Tuning an antibody Fv against a Thermocrinis molybdenum-pterin-binding protein

The target, a molybdenum-pterin-binding protein from Thermocrinis: MNTIKGTVVSVNSANGLCEVEVKTPLGSIYAVVLESPGEAEFVKQNKQVRCVFKETEVLLLREKVSQINLFEGTVRSLEKGRVLSTLVVDCKGQEIRVMLTSRQVDTLGLSQGKEVYMLLSPMHVVLEAEDE

The starting Fv: VH: DVQLQESGPSLVKPSQTLSLTCSVTGDSISRNYWSWIRKFPGNRLEYMGYVGSSGFPSYNPSLKSRISITRDTSKNQYYLDLNSVTTEDTATYYCANDYLYYWGQGTLVTVSA VL: DIVLTQSPATLSVTPGNSVSLSCRASQSIDDDLHWYQQKSHESPRLLIKFGSIRASGIPSRFSGSGSGTDFTLSINSVETEDFGMYFCQQAETPPFTFGGGTKLEIK

Folding the sequences together gives this model.
């Protein structure tokens, strides 16, 4: 699990869903969450939240694309297995865990020190109240 | 709340290694990144580097050949080692965390023969 | 390295008046610009993060604006405890860098 602290700067609600913009050290993370009593209390402008997403839900690209939730980083470590590989990507001091298949690692030519872009679907981001 | 406290010598001779400790309470150094910043006489601030949540460091290129930032998660401490110091390394050294929201008190280190 | 140029270097103000401090980046840093206050013999204090978001516990007389390369810190109705140095800092592109500072002093 990756967890990044941020501040809610925009909320757009419709049909039982909220699109939330969270300002984080990575940049703006957009998340789509369900409107619920618990989330309604902390998913408001200027509230502190944690953005939570799985390492398996982060895509890596070698080139920039036109998308939201796209963050440039550097591969800091790569532990390559026969089937799965675990990477740590550093983006502006934030270390993000990424799990890819080893075929994906080979296809992208990834190794320590390579520049990459991390792509994260807003549908895969969970928001939690800041724990403090 | 999170508290950071620098410790180490206040006087270091030229060519020696400057070694400082940052002791952290109120949070685990296994989370987030942990930074060293210094302020020179004349109010110039320099971001020296950090150690990430995985223990992997990132350094300012201007210091890369001389700097080491490490940690000990069992003691909840992280460290600065700056090799081969000169009088130009005289500065107040700070540890800082959480997107530089939390700062230590700072420690003045003078490099003098 | 991204250079942050702060102006003016010194700003003299009568308490009660308002001021603006400038920080200009040598290339776009989006909104990844942060403002700090440092009084004599104290640690820096974070005022504004991401160009415009006030840090926890910071009085509303402090506000920030700008994106890209041009950023402004505004202090409405300056109080005597506001004296000291003000620094901008970018965290968009490593190595992270600070501006040279603006000294705010009583006129």
């Amino acid at each position: 699990m990756n967890t990044i602290k941020g501040t809610v700067v925009s909320v757009n609600s419709a049909n039982g869903l909220c699109e939330v913009e969270v300002k984080t050290p990575l940049g703006s993370i957009y998340a789509v969450v369900l409107e619920s009593p618990g989330e309604a209390e902390f998913v408001k402008q200027n509230k502190q939240v944690r953005c939570v997403f799985k390492e398996t839900e982060v895509l890596l690209l070698r080139e920039k694309v036109s998308q939201i939730n796209l963050f440039e980083g550097t591969v800091r470590s790569l532990e390559k297995g026969r089937v799965l590989s675990t990477l740590v990507v550093d983006c502006k001091g934030q270390e993000i865990r990424v799990m890819l298949t080893s075929r994906q690692v080979d296809t992208l030519g990834l190794s320590q020190g390579k520049e990459v872009y991390m792509l994260l679907s807003p549908m895969h981001v969970v928001l939690e109240a800041e724990d403090e | 709340d999170v508290q950071l406290q620098e410790s180490g010598p206040s006087l270091v001779k030229p060519s020696q290694t400057l070694s400082l400790t940052c002791s952290v309470t109120g949070d685990s150094i296994s989370r987030n990144y942990w930074s060293w910043i210094r302020k020179f006489p004349g109010n110039r601030l320099e971001y020296m580097g950090y150690v990430g949540s995985s223990g992997f460091p990132s350094y300012n290129p201007s210091l890369k050949s001389r700097i080491s930032i490490t940690r000990d998660t069992s003691k909840n401490q992280y460290y600065l080692d700056l090799n081969s110091v000169t009088t130009e390394d005289t500065a107040t050294y700070y540890c800082a965390n959480d997107y530089l929201y939390y700062w230590g008190q700072g420690t003045l280190v003078t490099v003098s023969a | 390295d991204i250079v942050l140029t702060q102006s003016p270097a010194t700003l003299s103000v009568t308490p009660g008046n308002s001021v603006s401090l400038s920080c200009r980046a040598s290339q776009s840093i989006d909104d990844d610009l942060h403002w700090y206050q440092q009084k004599s013999h104290e640690s820096p204090r974070l005022l504004i993060k991401f160009g415009s978001i006030r840090a926890s516990g910071i009085p509303s007389r402090f506000s920030g604006s700008g994106s890209g390369t041009d950023f402004t810190l505004s202090i409405n109705s300056v109080e005597t405890e506001d004296f000291g140095m003000y620094f901008c800092q970018q965290a968009e592109t490593p190595p992270f860098t600070f501006g040279g500072g603006t000294k705010l002093e009583i006129k």

Binder residues are marked VH or VL, and unmarked residues belong to the target. Numbering runs sequentially along each chain, without an antibody numbering scheme. Every structure and outcome here is a computed view of the interface, not a lab measurement.

The site spans strands and loops. VH starts against the target's D90 to E95 stretch, which includes the loop residues K92 and G93, and also reaches R76 and P25. VL covers T7, K23, T24 and P25, and meets K92 with two acidic side chains and an aromatic ring. Each variant is built on and compared with the reference, meaning the best design so far.

1. Think of VH Y33→F plus VL F50→L as a large downgrade to predicted binding. In the reference, VH Y33 lies against G93, and the VL F50 ring covers K23, T24 and P25. The variant cannot be placed reliably, so its contacts are unknown. Leucine may cover that patch less well than a flat ring, but the two swaps cannot be separated.

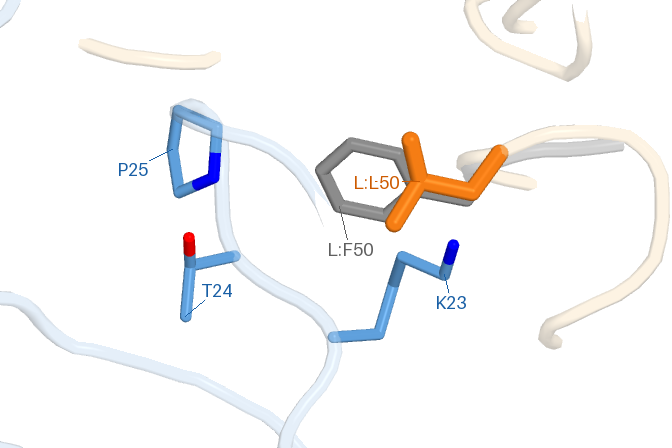
VL F50→L overlaid on the reference pose, with the old side chain gray, the new one orange and target K23, T24 and P25 blue. In every panel, a dashed line is a polar contact in that particular model; the discussion ignores those that don't recur across predictions.

2. VH D98→E and VH Y102→K in the binder: predicted to be on par with the reference. VH D98 grazes K5, and the longer glutamate grazes Q94 as well. Neither residue at VH 102 has a consistent target partner. Both positions look peripheral, and neither swap is kept.

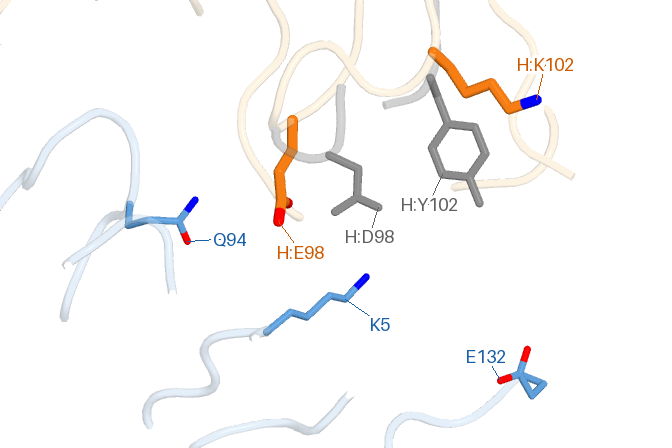
VH D98→E and VH Y102→K, with target K5, Q94 and E132.

3. If the binder takes on VH S54→T and VH Y99→R, its engagement is expected to be severely impaired. VH S54 hydrogen-bonds to E95 through both backbone and side chain, while VH Y99 rests on P25 and Q94 and hydrogen-bonds to the latter. No dependable pose emerges. Threonine keeps a hydroxyl, so trading the ring for a flexible cation is the more obvious suspect, though unproven.

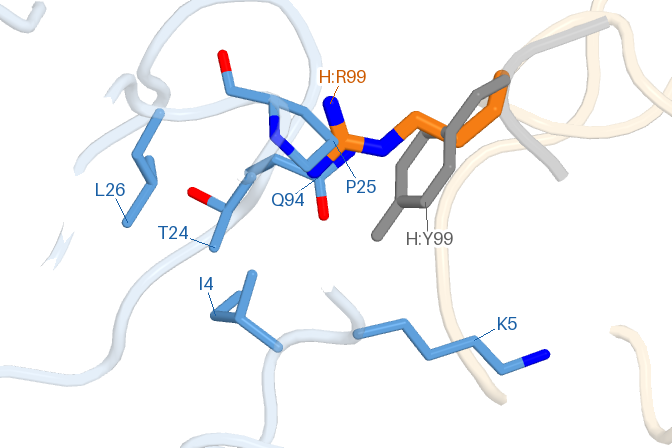
VH Y99→R overlaid on the reference pose, with target residues including K5, P25 and Q94.

4. If we introduce VH R31→K, VH G52→S, VH Y99→W and VH L100→P, the prediction is much looser binding. Of the original residues, only VH Y99 has substantial contacts, with VH G52 just brushing E95. Tryptophan is bulkier and lacks tyrosine's hydroxyl, and a neighboring proline could reshape CDR-H3. With the new pose uncertain, both explanations are guesses.

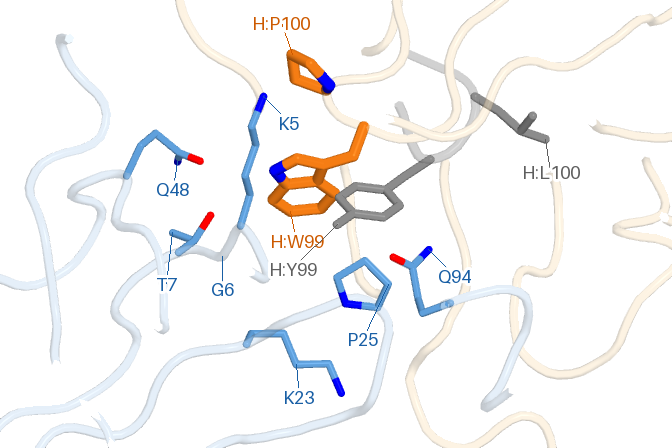
VH Y99→W and VH L100→P, with target residues including K5, P25 and Q94.

5. With VH S53→G and VL F96→V, the modelled association deteriorates sharply, leaving no trustworthy pose. The reference has VH S53 hydrogen-bonded to E95 and VL F96 against K92. Glycine may loosen CDR-H2, and valine may be too short to reach the lysine's hydrocarbon stem.

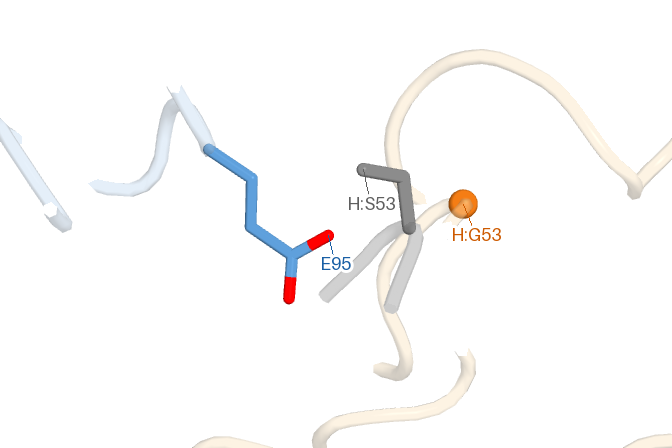
VH S53→G, with target E95.

6. Think of VH Y50→H, VH S58→A, VH Y102→D and VL F50→Y as a major predicted downgrade. VH Y50 sits against D90 and G93, hydrogen-bonding to the D90 side chain and the G93 backbone, and VH S58 bonds to R76. Histidine is shorter than tyrosine, and alanine has no hydroxyl. The variant has no reliable placement, and the effect of adding a hydroxyl at VL 50 cannot be singled out.

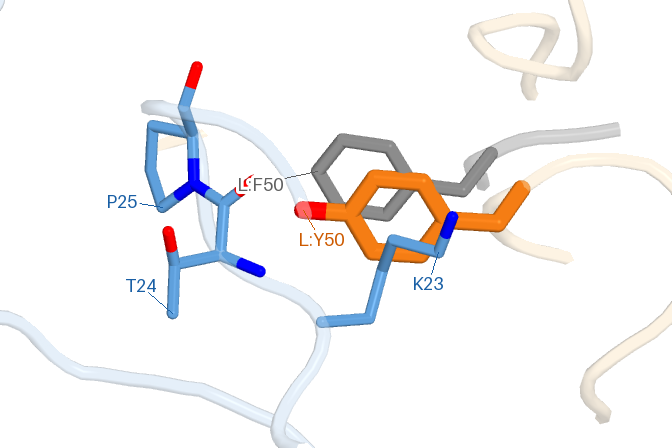
VL F50→Y, with target K23, T24 and P25.

7. VH Y50→S, VH Y99→I, VH Y102→I and VL F50→L in the binder: predicted to bind far more poorly than the reference. Although VH Y102 has no regular contact, the other three rings cover D90, G93, Q94 and K23 through P25. Removing them together plausibly strips out too much packing, and no convincing complex is found.

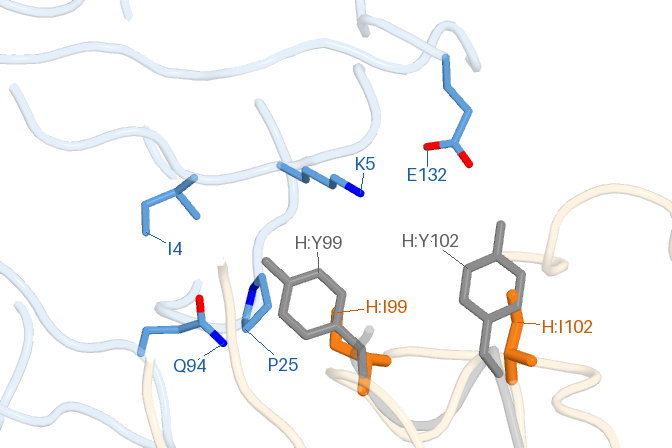
VH Y99→I and VH Y102→I overlaid on the reference pose, with target residues including P25, Q94 and E132.

8. If the binder takes on VH Y33→P and VL T93→K, its engagement is expected to be enhanced. Proline still lies against G93, so that contact needs no aromatic ring. VL T93 had no lasting partner, whereas lysine reaches E72 to form a salt bridge, a plausible source of the gain. VH F56 also picks up S77. Both swaps enter the reference.

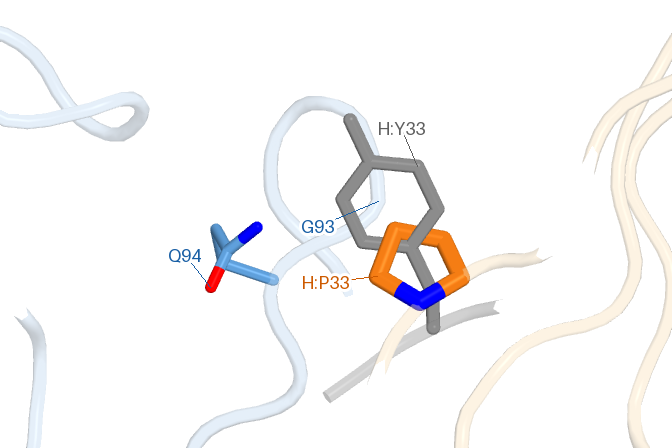
VH Y33→P, with target G93 and Q94.

9. If we introduce VH S53→H and VL A91→Q, we see much looser binding in the prediction. Histidine leans on E95 without serine's hydrogen bonds, glutamine only skims K92 as alanine did, and VH F56 loses S77. The added bulk may disturb the fit at either position.

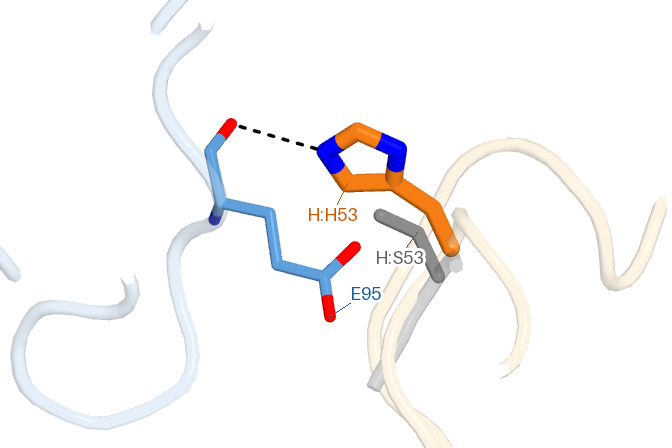
VH S53→H, with target E95.

10. With VH Y50→S and VL F50→K, the computed association deteriorates badly, and the pose becomes uncertain. Serine probably cannot span tyrosine's distance to D90 and G93. Meanwhile, the VL ring that covered K23 and T24 gives way to a positive charge beside a target lysine. Either could be costly.

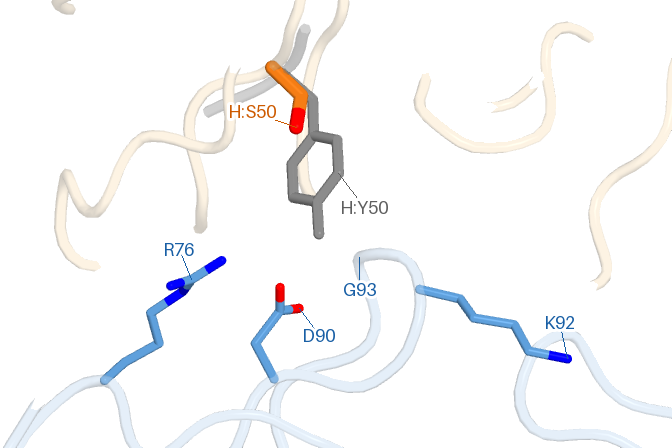
VH Y50→S overlaid on the reference pose, with target R76, D90, K92 and G93.

11. Think of VH G52→T, VH S53→A, VL E92→D and VL P94→L as an upgrade to predicted binding. Where glycine hardly reached E95, VH T52 fits against G93 and E95 and hydrogen-bonds to the latter. That may compensate for the E95 bonds lost at VH 53.

The shorter VL D92 gives up the salt bridge to K92, and both it and VL L94 make only glancing contact there. However, K92 gains packing from VH Y50 and a hydrogen bond from the VL A91 backbone. All four swaps carry forward, showing that a set can improve while losing attractive individual contacts.

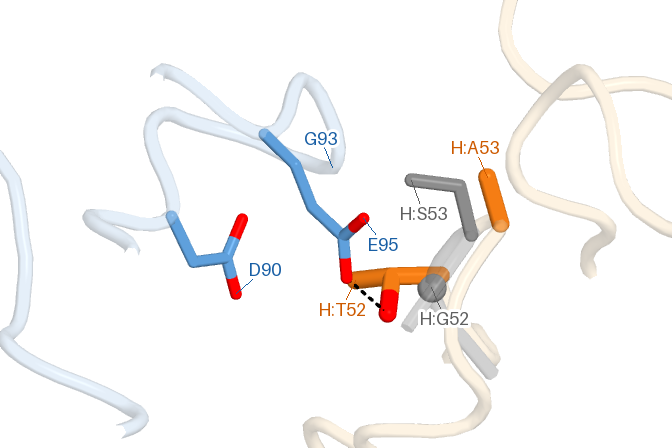
VH G52→T and VH S53→A, with target D90, G93 and E95.

12. VH S54→K and VH D98→R in the binder: expected to bind about as well as the reference. Lysine loses serine's side-chain bond to E95, but keeps the backbone bond and lies along V88 and E95. VH D98, by now hydrogen-bonded to Q94, becomes an arginine that presses against K92 and bonds to its backbone. The trades appear to balance, and the reference stands.

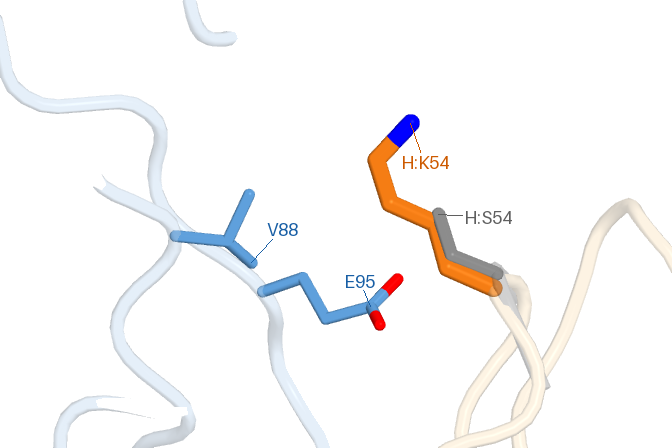
VH S54→K, with target V88 and E95.

13. If the binder takes on VH G55→R and VL D92→Y, its engagement is predicted to be impaired. Glycine lay at the edge of E95, and arginine finds no stable partner. VL Y92 bonds to K92 through its backbone, but VL K93 loses the E72 salt bridge and VL D31 loses its packing against K23. Those indirect losses may outweigh the new bond.

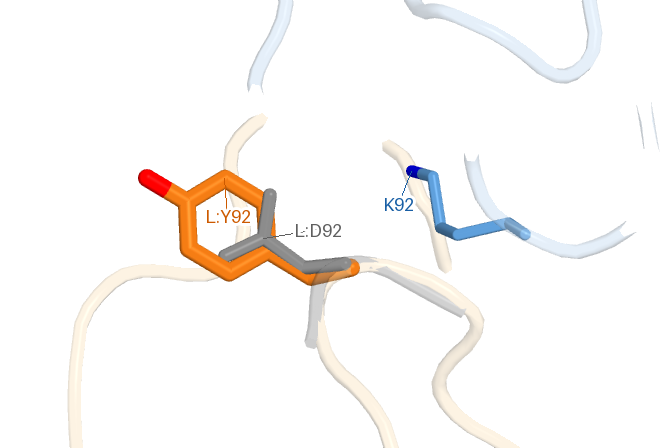
VL D92→Y, with target K92.

14. If we introduce VL K93→I and VL F96→M, we should expect looser binding. The salt bridge to E72 and the ring contact with K92 both disappear, and neither replacement holds on to the target. Isoleucine has no charge to offer, and flexible methionine seems a poor substitute for a flat face. How the cost divides is unknown.

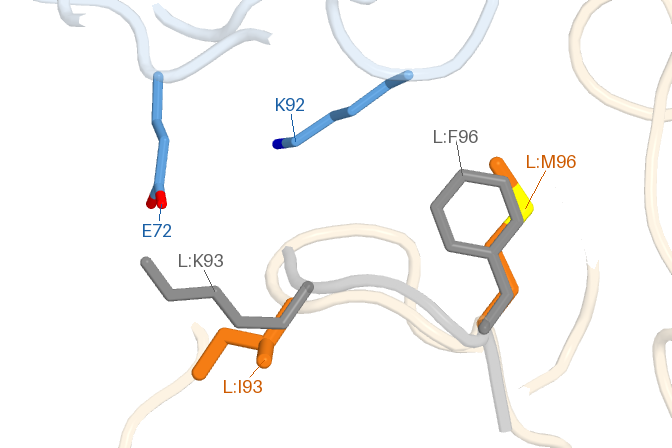
VL K93→I and VL F96→M, with target E72 and K92.

15. With VH T52→D and VL F96→Q, the modelled association deteriorates steeply. There is no credible pose to inspect, but the old contacts suggest two problems. Aspartate puts a negative charge where threonine bonded to the acidic E95, and glutamine removes the ring beside K92.

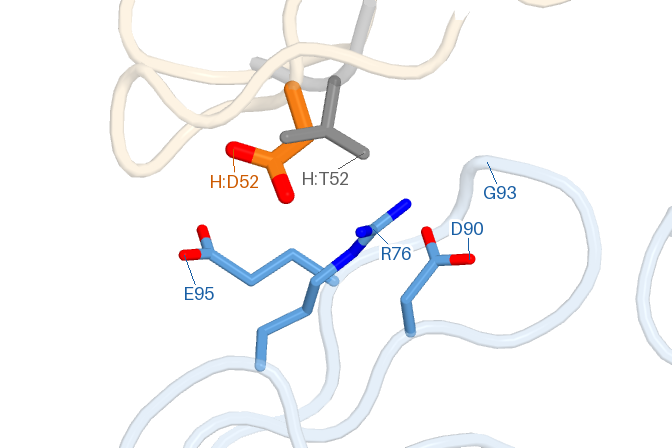
VH T52→D, with target R76, D90, G93 and E95.

16. Think of VH Y50→Q plus VH P57→Y as a large downgrade to computed binding. Glutamine merely brushes G93, giving up tyrosine's network with D90, K92 and G93, and VH Y57 loses proline's faint touch on R76. VH P33 and VH T52 also come away from G93, and VH D98 loses its Q94 bond. New contacts (VH D27 with K5, VH F56 with V88, VL D32 with K92) apparently cannot make up for the loosened center.

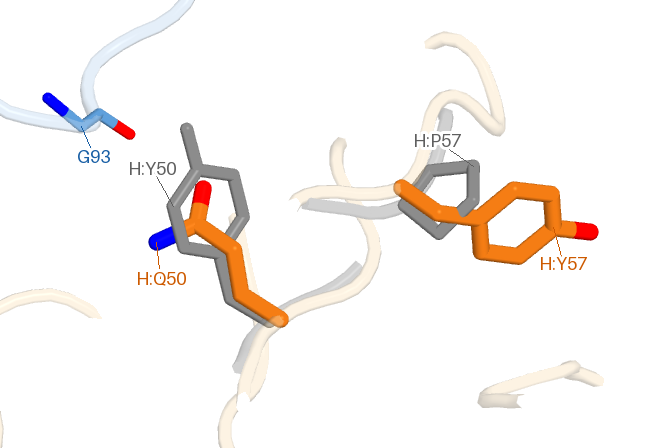
VH Y50→Q and VH P57→Y, with the reference binder overlaid on the variant's pose beside target G93.

17. VH R31→K and VH D98→G in the binder: predicted to bind better than the reference. VH 31 has no persistent contact either way, and glycine drops the hydrogen bond to Q94. Elsewhere, VL D92 gains a backbone bond to K92 while VL D32 loses its salt bridge to it. These contacts do not clearly explain the improvement. Both swaps are kept.

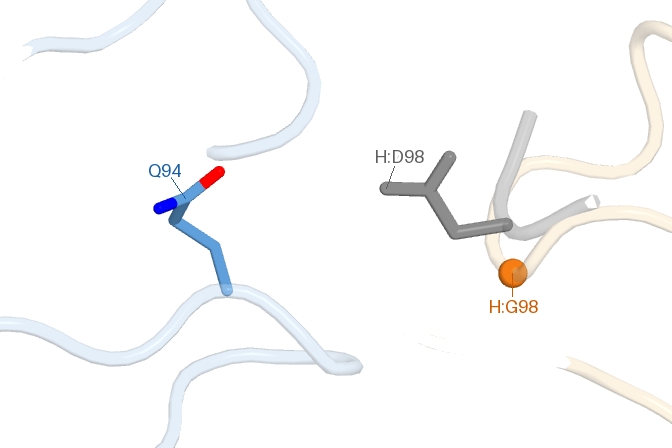
VH D98→G, with target Q94.

Variant 17 is the best design overall, with a confidently modelled interface and predicted binding far better than the start. It carries VH R31→K, Y33→P, G52→T, S53→A and D98→G, together with VL E92→D, T93→K and P94→L.

Its sequence: VH: DVQLQESGPSLVKPSQTLSLTCSVTGDSISKNPWSWIRKFPGNRLEYMGYVTASGFPSYNPSLKSRISITRDTSKNQYYLDLNSVTTEDTATYYCANGYLYYWGQGTLVTVSA VL: DIVLTQSPATLSVTPGNSVSLSCRASQSIDDDLHWYQQKSHESPRLLIKFGSIRASGIPSRFSGSGSGTDFTLSINSVETEDFGMYFCQQADKLPFTFGGGTKLEIK

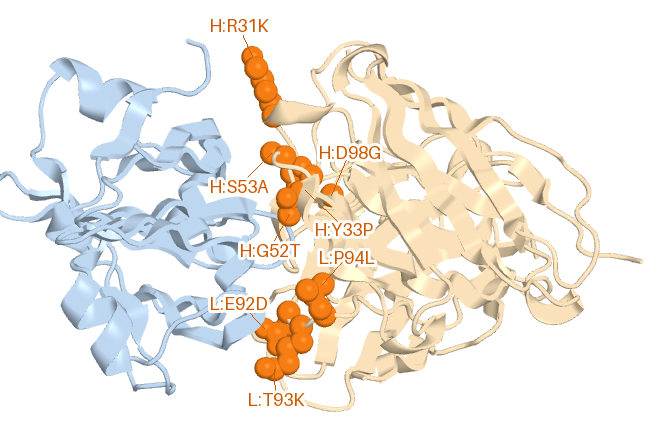
The whole final complex, with the target pale blue, the binder pale orange and side chains that differ from the start as orange spheres.

So what does this target want? The predictions favor a close fit around its D90 to E95 stretch, with the caveat that every swap was tested alongside others. On VH, that means tyrosine at 50 to bond with D90 and the G93 backbone, and tyrosine at 99 for P25 and Q94. A small, neutral hydroxyl side chain at VH 52 and the backbone of VH 54 hold E95. Proline at VH 33 is enough to cover G93, and VH F56 covers R76.

On VL, the predictions favor phenylalanine at 50 against K23 and T24, and a hydrophobic residue at 53 against T7 and V9. Target K92 is held by packing from VL L94 and VL F96 and by backbone bonds from VL 91 and 92, with its original salt bridges gone. The charge pairs that remain are VL D31 with K23 and VL K93 with E72.

The predictions disfavor replacing the aromatics at VH 50, VH 99, VL 50 or VL 96, since every variant that did so fared worse. An acid at VH 52 and bulky residues at VH 53, VH 55, VL 91 or VL 92 also appeared only in poorer variants. There is more room to experiment at VH 31, VH 98 and VH 102.